# Shaping a nanobody against a palmitoyl-protein hydrolase

The target is a palmitoyl-protein hydrolase from a bilaterian animal, possibly a single domain of the protein. Its site combines helices, loops and a strand, with aromatic and aliphatic side chains lying among glutamates.

Target sequence: MCFYIYIFSPFSIDKISKVTSPVLVIHGTEDEVIDFSHGLALYERCQRPVEPLWVEGAGHNDVELYGQYLERLKQFVAHEIVNL

Starting nanobody: QVQLQESGGGLVQAGGSLRLSCAASGSISSKDLMGWYRQAPGKQRELLASIYGSKYTRYADSVKDRFTISRDNAKNTVYLQINSLKPEDTAVYYCNSRITLGYGGAEDYWGQGTQVTVSS

Computed backbone of the complex, before any changes:
Amino acid sequence: MCFYIYIFSPFSIDKISKVTSPVLVIHGTEDEVIDFSHGLALYERCQRPVEPLWVEGAGHNDVELYGQYLERLKQFVAHEIVNL
Amino acid sequence: QVQLQESGGGLVQAGGSLRLSCAASGSISSKDLMGWYRQAPGKQRELLASIYGSKYTRYADSVKDRFTISRDNAKNTVYLQINSLKPEDTAVYYCNSRITLGYGGAEDYWGQGTQVTVSS
């Protein structure tokens, strides 16, 4: 099973609606490079969302420094493999 | 299971305002995405505004200066303030709740809609 993880990504809003794999959106709420609203738009448009992670206070390049980032990734990977 | 009931529509003159309400029954989490859409006759339904949690909002460009979405968690109700109304805003307005299902899915729940008619 394939899945996608979009972390503060400039991925096209128009293309996300065609993705058929589970999608985890992770975005920092203080991202000044790719506005947070883009992450929310990706979540709104994807066919198979999982619970997103909005990293409160995180900027563009420091999302991965937050403990909740690693915990969410572990949960996502473990649960997707189990539910293949 | 979620049931949504819109209210607050009606007939209004151009330039006027309305406040639409969407009361949710059943289990609605602050993590569920709530949104307002509209559909005019012969047109496709369009997203106007969405809110995740209590403060993460997004708006369609066509309405971002005139419409405001908000949420009252105590009343389990989402609002859409629609200002400076124009005849082209005439449509049925729908509330939506999108519930994310485990691994790779969402269920959309829709209200029955409320008619907004803007006279010139």

All structures and binding changes here are computed predictions, not measurements. Residues are numbered sequentially along each chain, without an antibody numbering scheme. Each variant is built on and compared with the template, the best design so far, and its mutations carry forward only if it becomes the new template.

## CDR2 and the acidic surface

The first mutation is Y56R. Binder Y56 rests against target T29, F36 and W54 and hydrogen-bonds to E56. In the prediction, this variant looks like neither a better nor a worse binder than the template. The pose shifts, and arginine keeps the target F36 contact while bonding to the T29 backbone, so gains may offset losses.

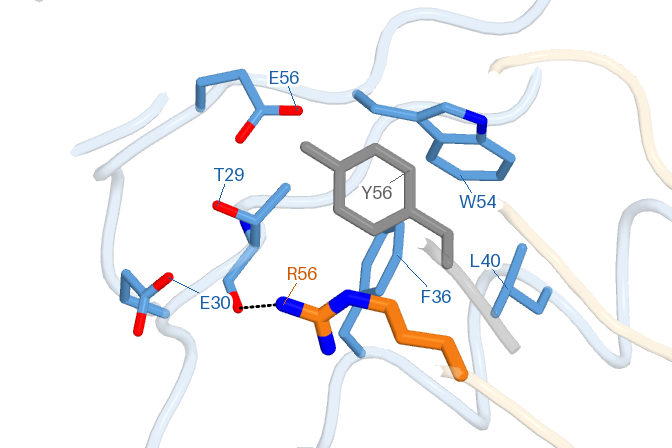
Y56R near target T29, F36, W54 and E56, with the old side chain gray, the new one orange and target residues blue. In every panel, a dashed line is a polar contact in that particular model; the text goes by what most predictions agree on, which may be fewer bonds.

S50K replaces a serine that hydrogen-bonds to target E44. Predicted affinity afterward is about the same. Lysine lies against that glutamate without forming a salt bridge, apparently trading one modest contact for another.

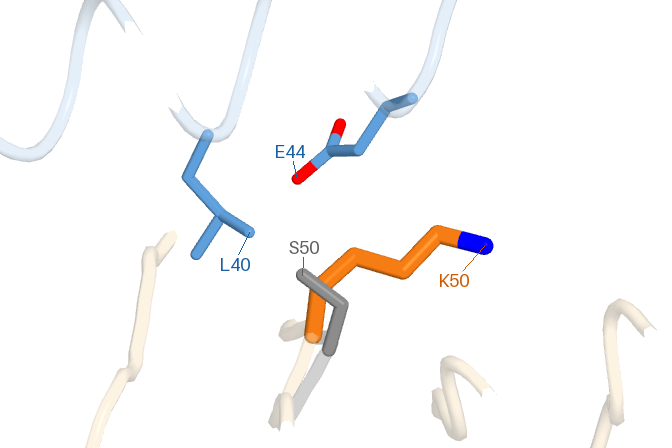
S50K beside target L40 and E44.

## CDR3 and the aromatic contacts

G102W alters a CDR3 glycine that has no consistent target contact. Once it is made, the nanobody is predicted to bind more loosely. The variant cannot be placed reliably on the target, so contacts do not explain the loss.

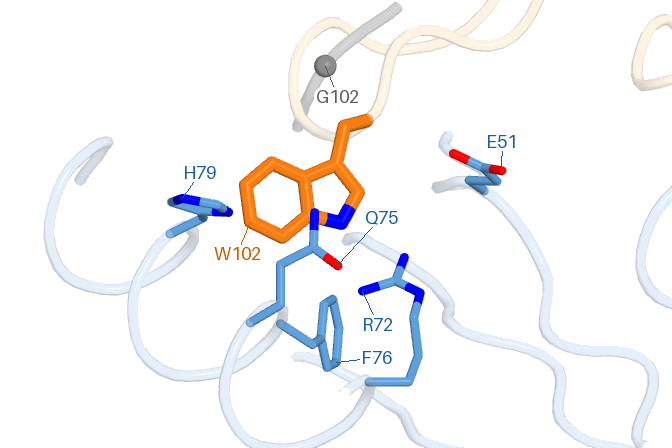
G102W laid onto the template's pose, near target E51, R72, Q75, F76 and H79.

Y52L+Y56R+Y103V+G104E spans two loops. In CDR2, Y52 touches target Y43, P52 and W54, and Y56 meets target T29, F36, W54 and E56. In CDR3, Y103 touches target H79 and N83, while G104 grazes the surface around target P49. When these mutations are applied, contact with the target should weaken greatly. No dependable pose emerges. Losing so much aromatic surface is a plausible cause, but no single mutation can be blamed.

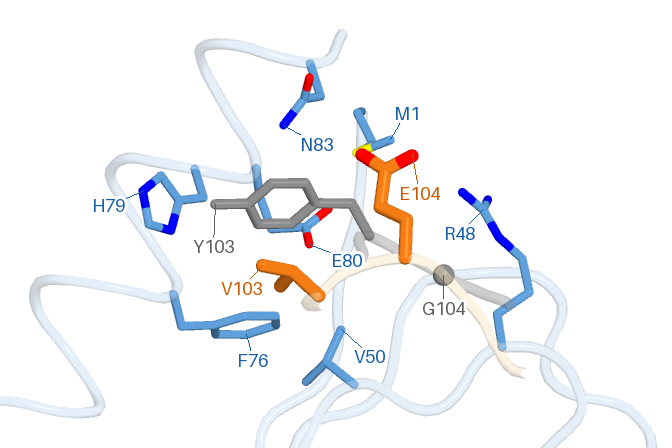
Y103V and G104E laid onto the template's pose, near target R48, V50, H79 and N83.

T100H changes a CDR3 threonine that hydrogen-bonds to target Y43 and touches P49 and V50. Predicted binding improves, and this variant becomes the template. Histidine keeps the bond to target Y43, fits against Y43, V50, E51 and P52, and bonds to the E51 backbone. Its ring probably suits this spot by combining a flat packing surface with polar nitrogens.

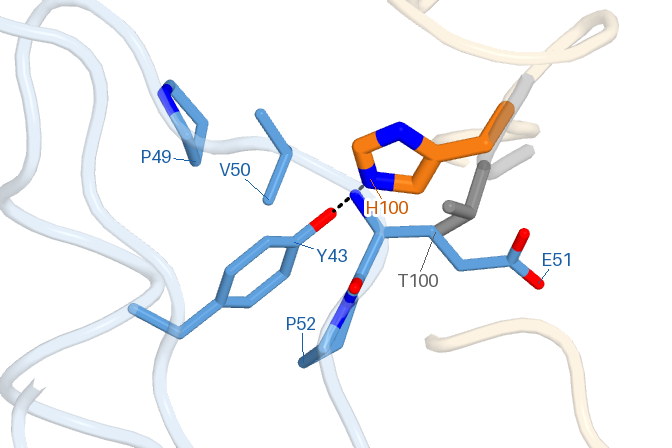
T100H among target Y43 and P49 to P52, with the old binder laid onto the new pose.

## The helices bearing target E44 and H79

S50L replaces the CDR2 serine bonded to target E44. With it, the binder's modelled hold tightens, and L50 joins the template. Leucine contacts target L40 and E44, while binder framework residue Y37 now supplies a hydrogen bond to that glutamate. The likely gain is hydrophobic contact that still leaves the carboxylate a partner.

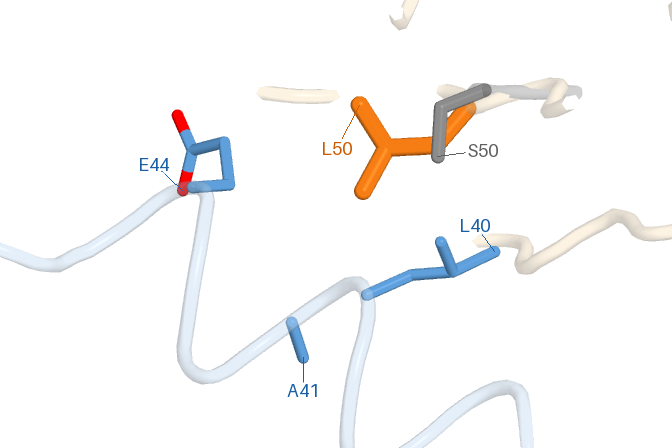
S50L beside target L40, A41 and E44.

G104W enlarges a CDR3 glycine with no stable contact in this template. The variant looks about as good a binder as the template in the prediction. Tryptophan reaches target H79, and binder Y103 gains contacts with target E51 and F76, a reminder that extra contacts need not bring a benefit.

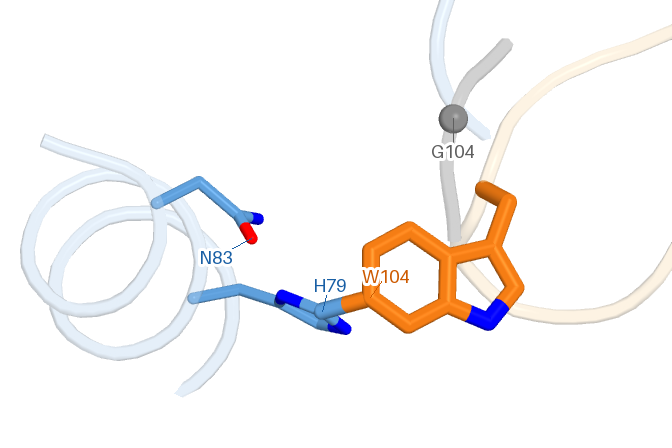
G104W near target H79 and N83.

L50K puts a charge where leucine meets target L40 and E44. Computed affinity is sharply reduced. Lysine touches only target E44, the pose shifts, and binder Y37 and L47 lose their contacts with that glutamate. Lysine roughly matches serine in the earlier comparison, so the drop probably reflects losing what leucine adds.

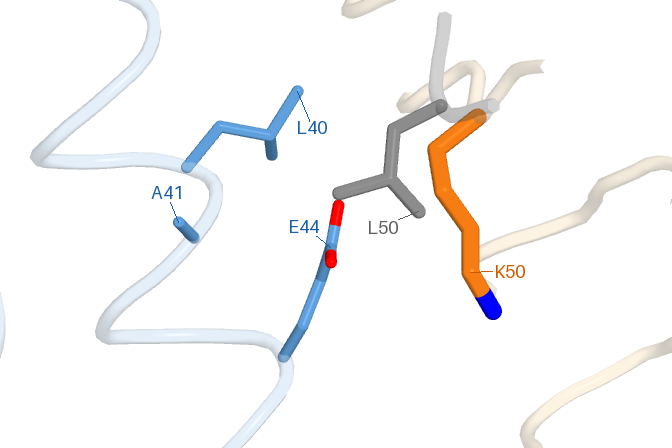
L50K beside target L40, A41 and E44.

Y103K replaces the CDR3 tyrosine lying against target H79. Once it is in place, the nanobody is expected to bind much as before. Lysine still touches that histidine and hydrogen-bonds to it through its own backbone, suggesting that the aromatic ring is dispensable here.

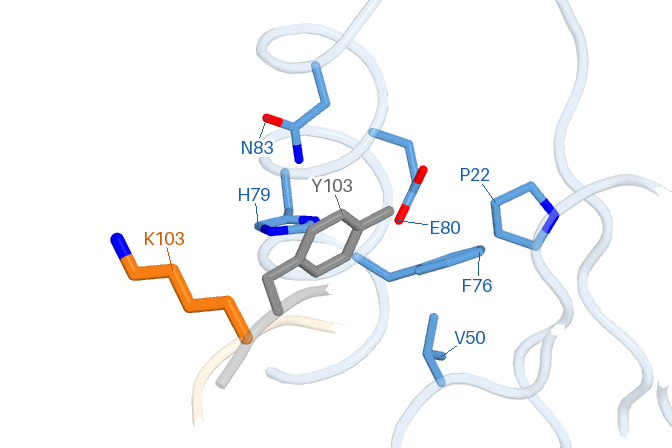
Y103K near target F76, H79, E80 and N83.

L50R exchanges the leucine against target L40 and E44 for arginine. When it is applied, binding should weaken greatly. Arginine forms a salt bridge with target E44, but binder positions 50 and 52 both lose touch with target L40. An ion pair must pay for shedding water, and this one apparently cannot replace the hydrophobic packing.

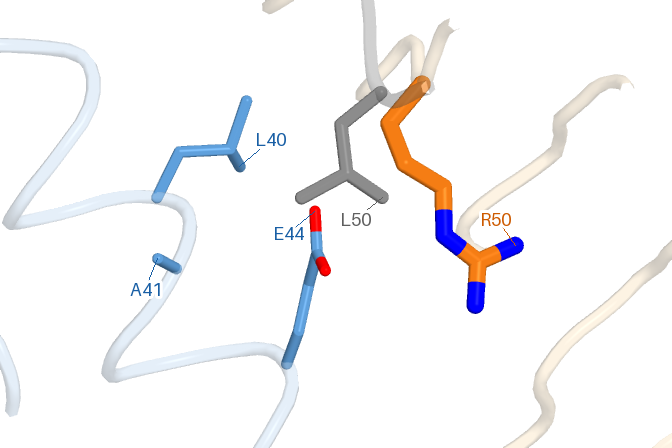
L50R beside target L40, A41 and E44.

## CDR3 along target Y43 and the adjoining loop

R98K+Y103K+G104W+A106R lies wholly in CDR3. Binder R98 bonds to the backbone of target Y43 and E44 and touches P49. Binder Y103 meets target H79, G104 has no regular partner, and A106 brushes target Y43 and P49. Predicted binding improves, and all four mutations enter the template.

Binder K98 stays against target Y43 and E44, while R106 takes over the hydrogen bonds to their backbone. Binder K103 makes a salt bridge and a backbone hydrogen bond with target E51, and also contacts R72 and Q75. Binder W104 settles against target V50, Q75, F76 and H79. Neither Y103K nor G104W helps alone, so the mutations may cooperate, although the contributions of R98K and A106R are not isolated.

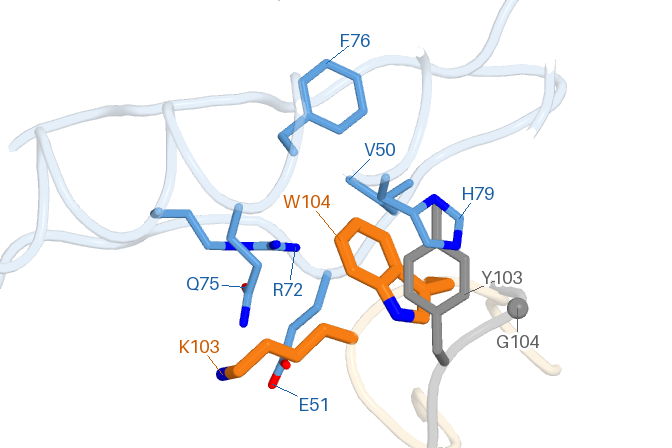
Y103K and G104W near target V50, E51, R72, Q75, F76 and H79, with the old binder laid onto the new pose.

H100L replaces the histidine that lies along target V50 to P52 and bonds to Y43 and the E51 backbone. With it, the predicted hold loosens. The pose shifts, and leucine touches only target P49 and E51. Its side chain cannot hydrogen-bond, which suggests that hydrophobic bulk alone is insufficient here.

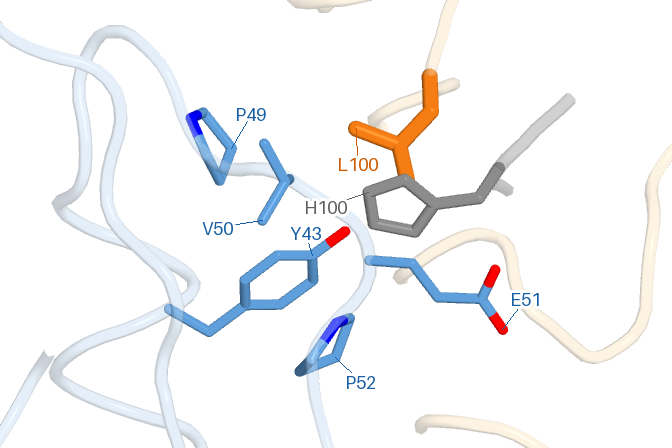
H100L among target Y43 and P49 to P52.

## Contacts across the binding loops

Y52Q+Y56W+R58K+K103R changes both CDR2 and CDR3. Binder Y52 contacts target F36, L40, W54 and E56, and binder Y56 contacts target T29, E30 and F36. R58 lies against target S37 and A41, and K103 pairs with target E51. The variant looks like a far worse binder in the prediction. Its placement is too uncertain to read contacts from, though losing the tyrosines' combined packing and hydrogen bonding may contribute.

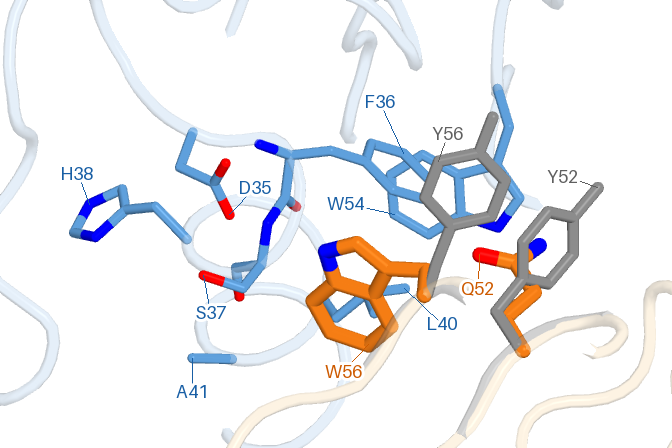
Y56W and Y52Q laid onto the template's pose, near target F36, S37, L40 and W54.

K98R+H100L+K103Y+W104G restores three starting residues and puts leucine at binder position 100. The outgoing residues cover target Y43, E44, V50 to P52, and the helix from R72 to H79. Predicted affinity is greatly reduced. In a shifted pose, Y103 lacks the salt bridge to target E51, G104 only skims the surface, and L100 lacks histidine's hydrogen bonds. The loss exceeds that of H100L alone, suggesting that the reversions together also cost something.

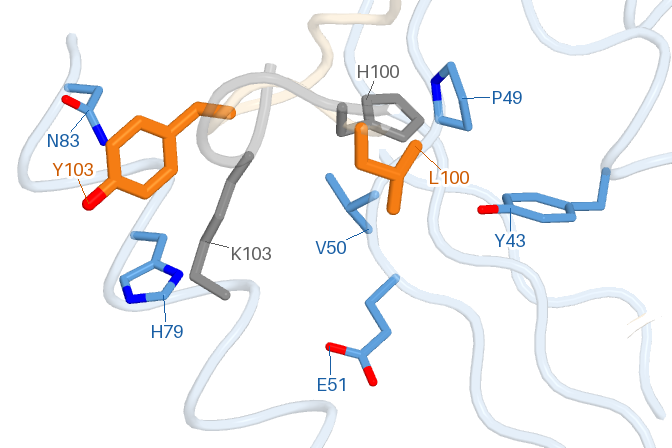
H100L and K103Y near target Y43, E51, H79 and N83, with the old binder laid onto the new pose.

R58W swaps the CDR2 arginine resting on target S37 and A41. Once it is made, the nanobody should bind about as before. Tryptophan covers the same residues, so a positive charge seems unnecessary here.

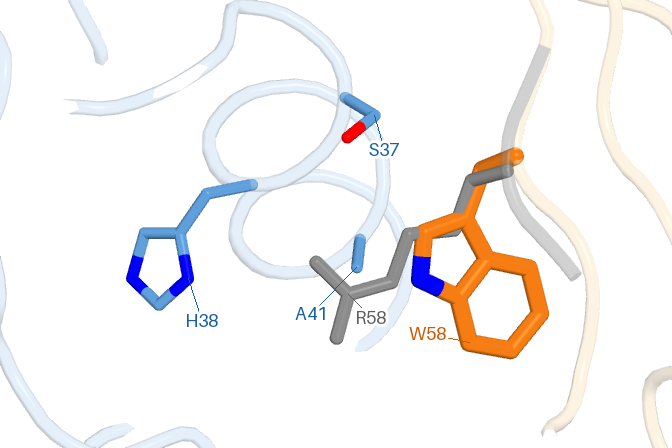
R58W beside target S37, H38 and A41.

T57K changes a CDR2 threonine that only grazes target S37. When it is applied, contact with the target should persist essentially unchanged. Lysine is just as peripheral, which probably explains the indifference, although binder L33 gains a contact with target L40.

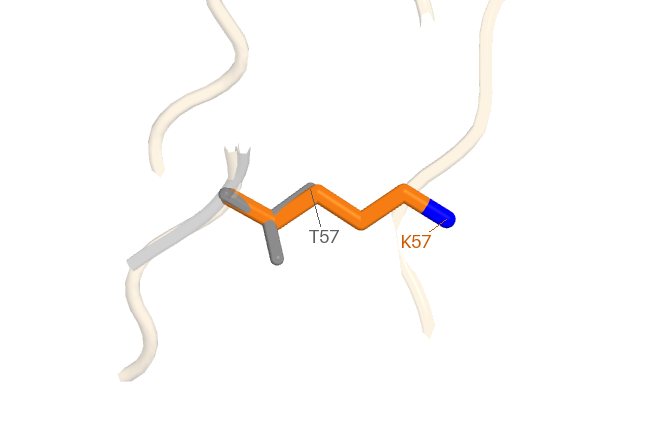
T57K, with no target residue close enough to be drawn.

K31S+H100L+G102Y+W104P involves CDR1 and CDR3. Binder K31 forms a salt bridge with target E56, H100 bonds to target Y43 and E51, G102 brushes target E51, and W104 lies between target V50 and the F76 helix. Predicted binding deteriorates steeply. Serine loses the salt bridge, leucine makes no hydrogen bonds, and tyrosine finds no lasting partner. Proline touches target P22, R48 and V50 but misses the helix. Several losses probably add up.

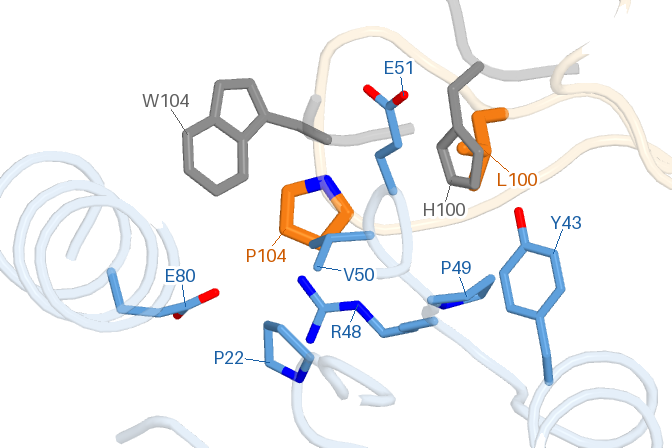
H100L and W104P near target P22, Y43 and R48 to E51.

G105N replaces a CDR3 glycine in slight contact with target P49. With it, the modelled hold is essentially unchanged. Asparagine finds no consistent partner, and a new contact between binder W104 and target R72 brings no evident benefit.

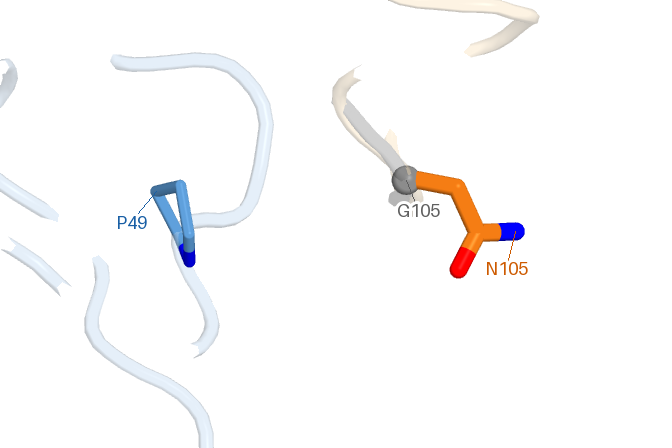
G105N near target P49.

## The interface as a whole

The best design carries S50L+R98K+T100H+Y103K+G104W+A106R. It is predicted to bind far better than the starting nanobody, and its interface is modelled with confidence.

Final sequence: QVQLQESGGGLVQAGGSLRLSCAASGSISSKDLMGWYRQAPGKQRELLALIYGSKYTRYADSVKDRFTISRDNAKNTVYLQINSLKPEDTAVYYCNSKIHLGKWGREDYWGQGTQVTVSS

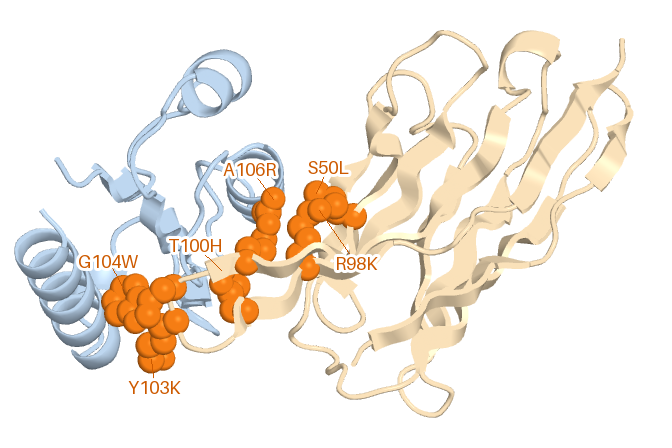
The final complex, with the target pale blue, the binder pale orange and side chains that differ from the start as orange spheres.

In CDR2, the predictions favor a hydrophobic leucine at position 50 against target L40 and E44, with binder Y37 hydrogen-bonding to the glutamate. Binder Y52 and Y56 cover target F36 and bond to nearby glutamates, although Y52 is never tested alone and the starting design tolerates arginine at 56.

In CDR3, they favor histidine at 100, which both packs and hydrogen-bonds between target Y43 and E51. They also favor binder K98, K103, W104 and R106 as a set, placing basic side chains by target Y43, E44 and E51 and a large aromatic ring between target V50 and F76.

Binder positions 57, 58 and 105 tolerate the single mutations tried. The predictions argue against replacing L50 with a positive residue, putting leucine at 100 or tryptophan at 102, and changing several aromatic contact residues at once.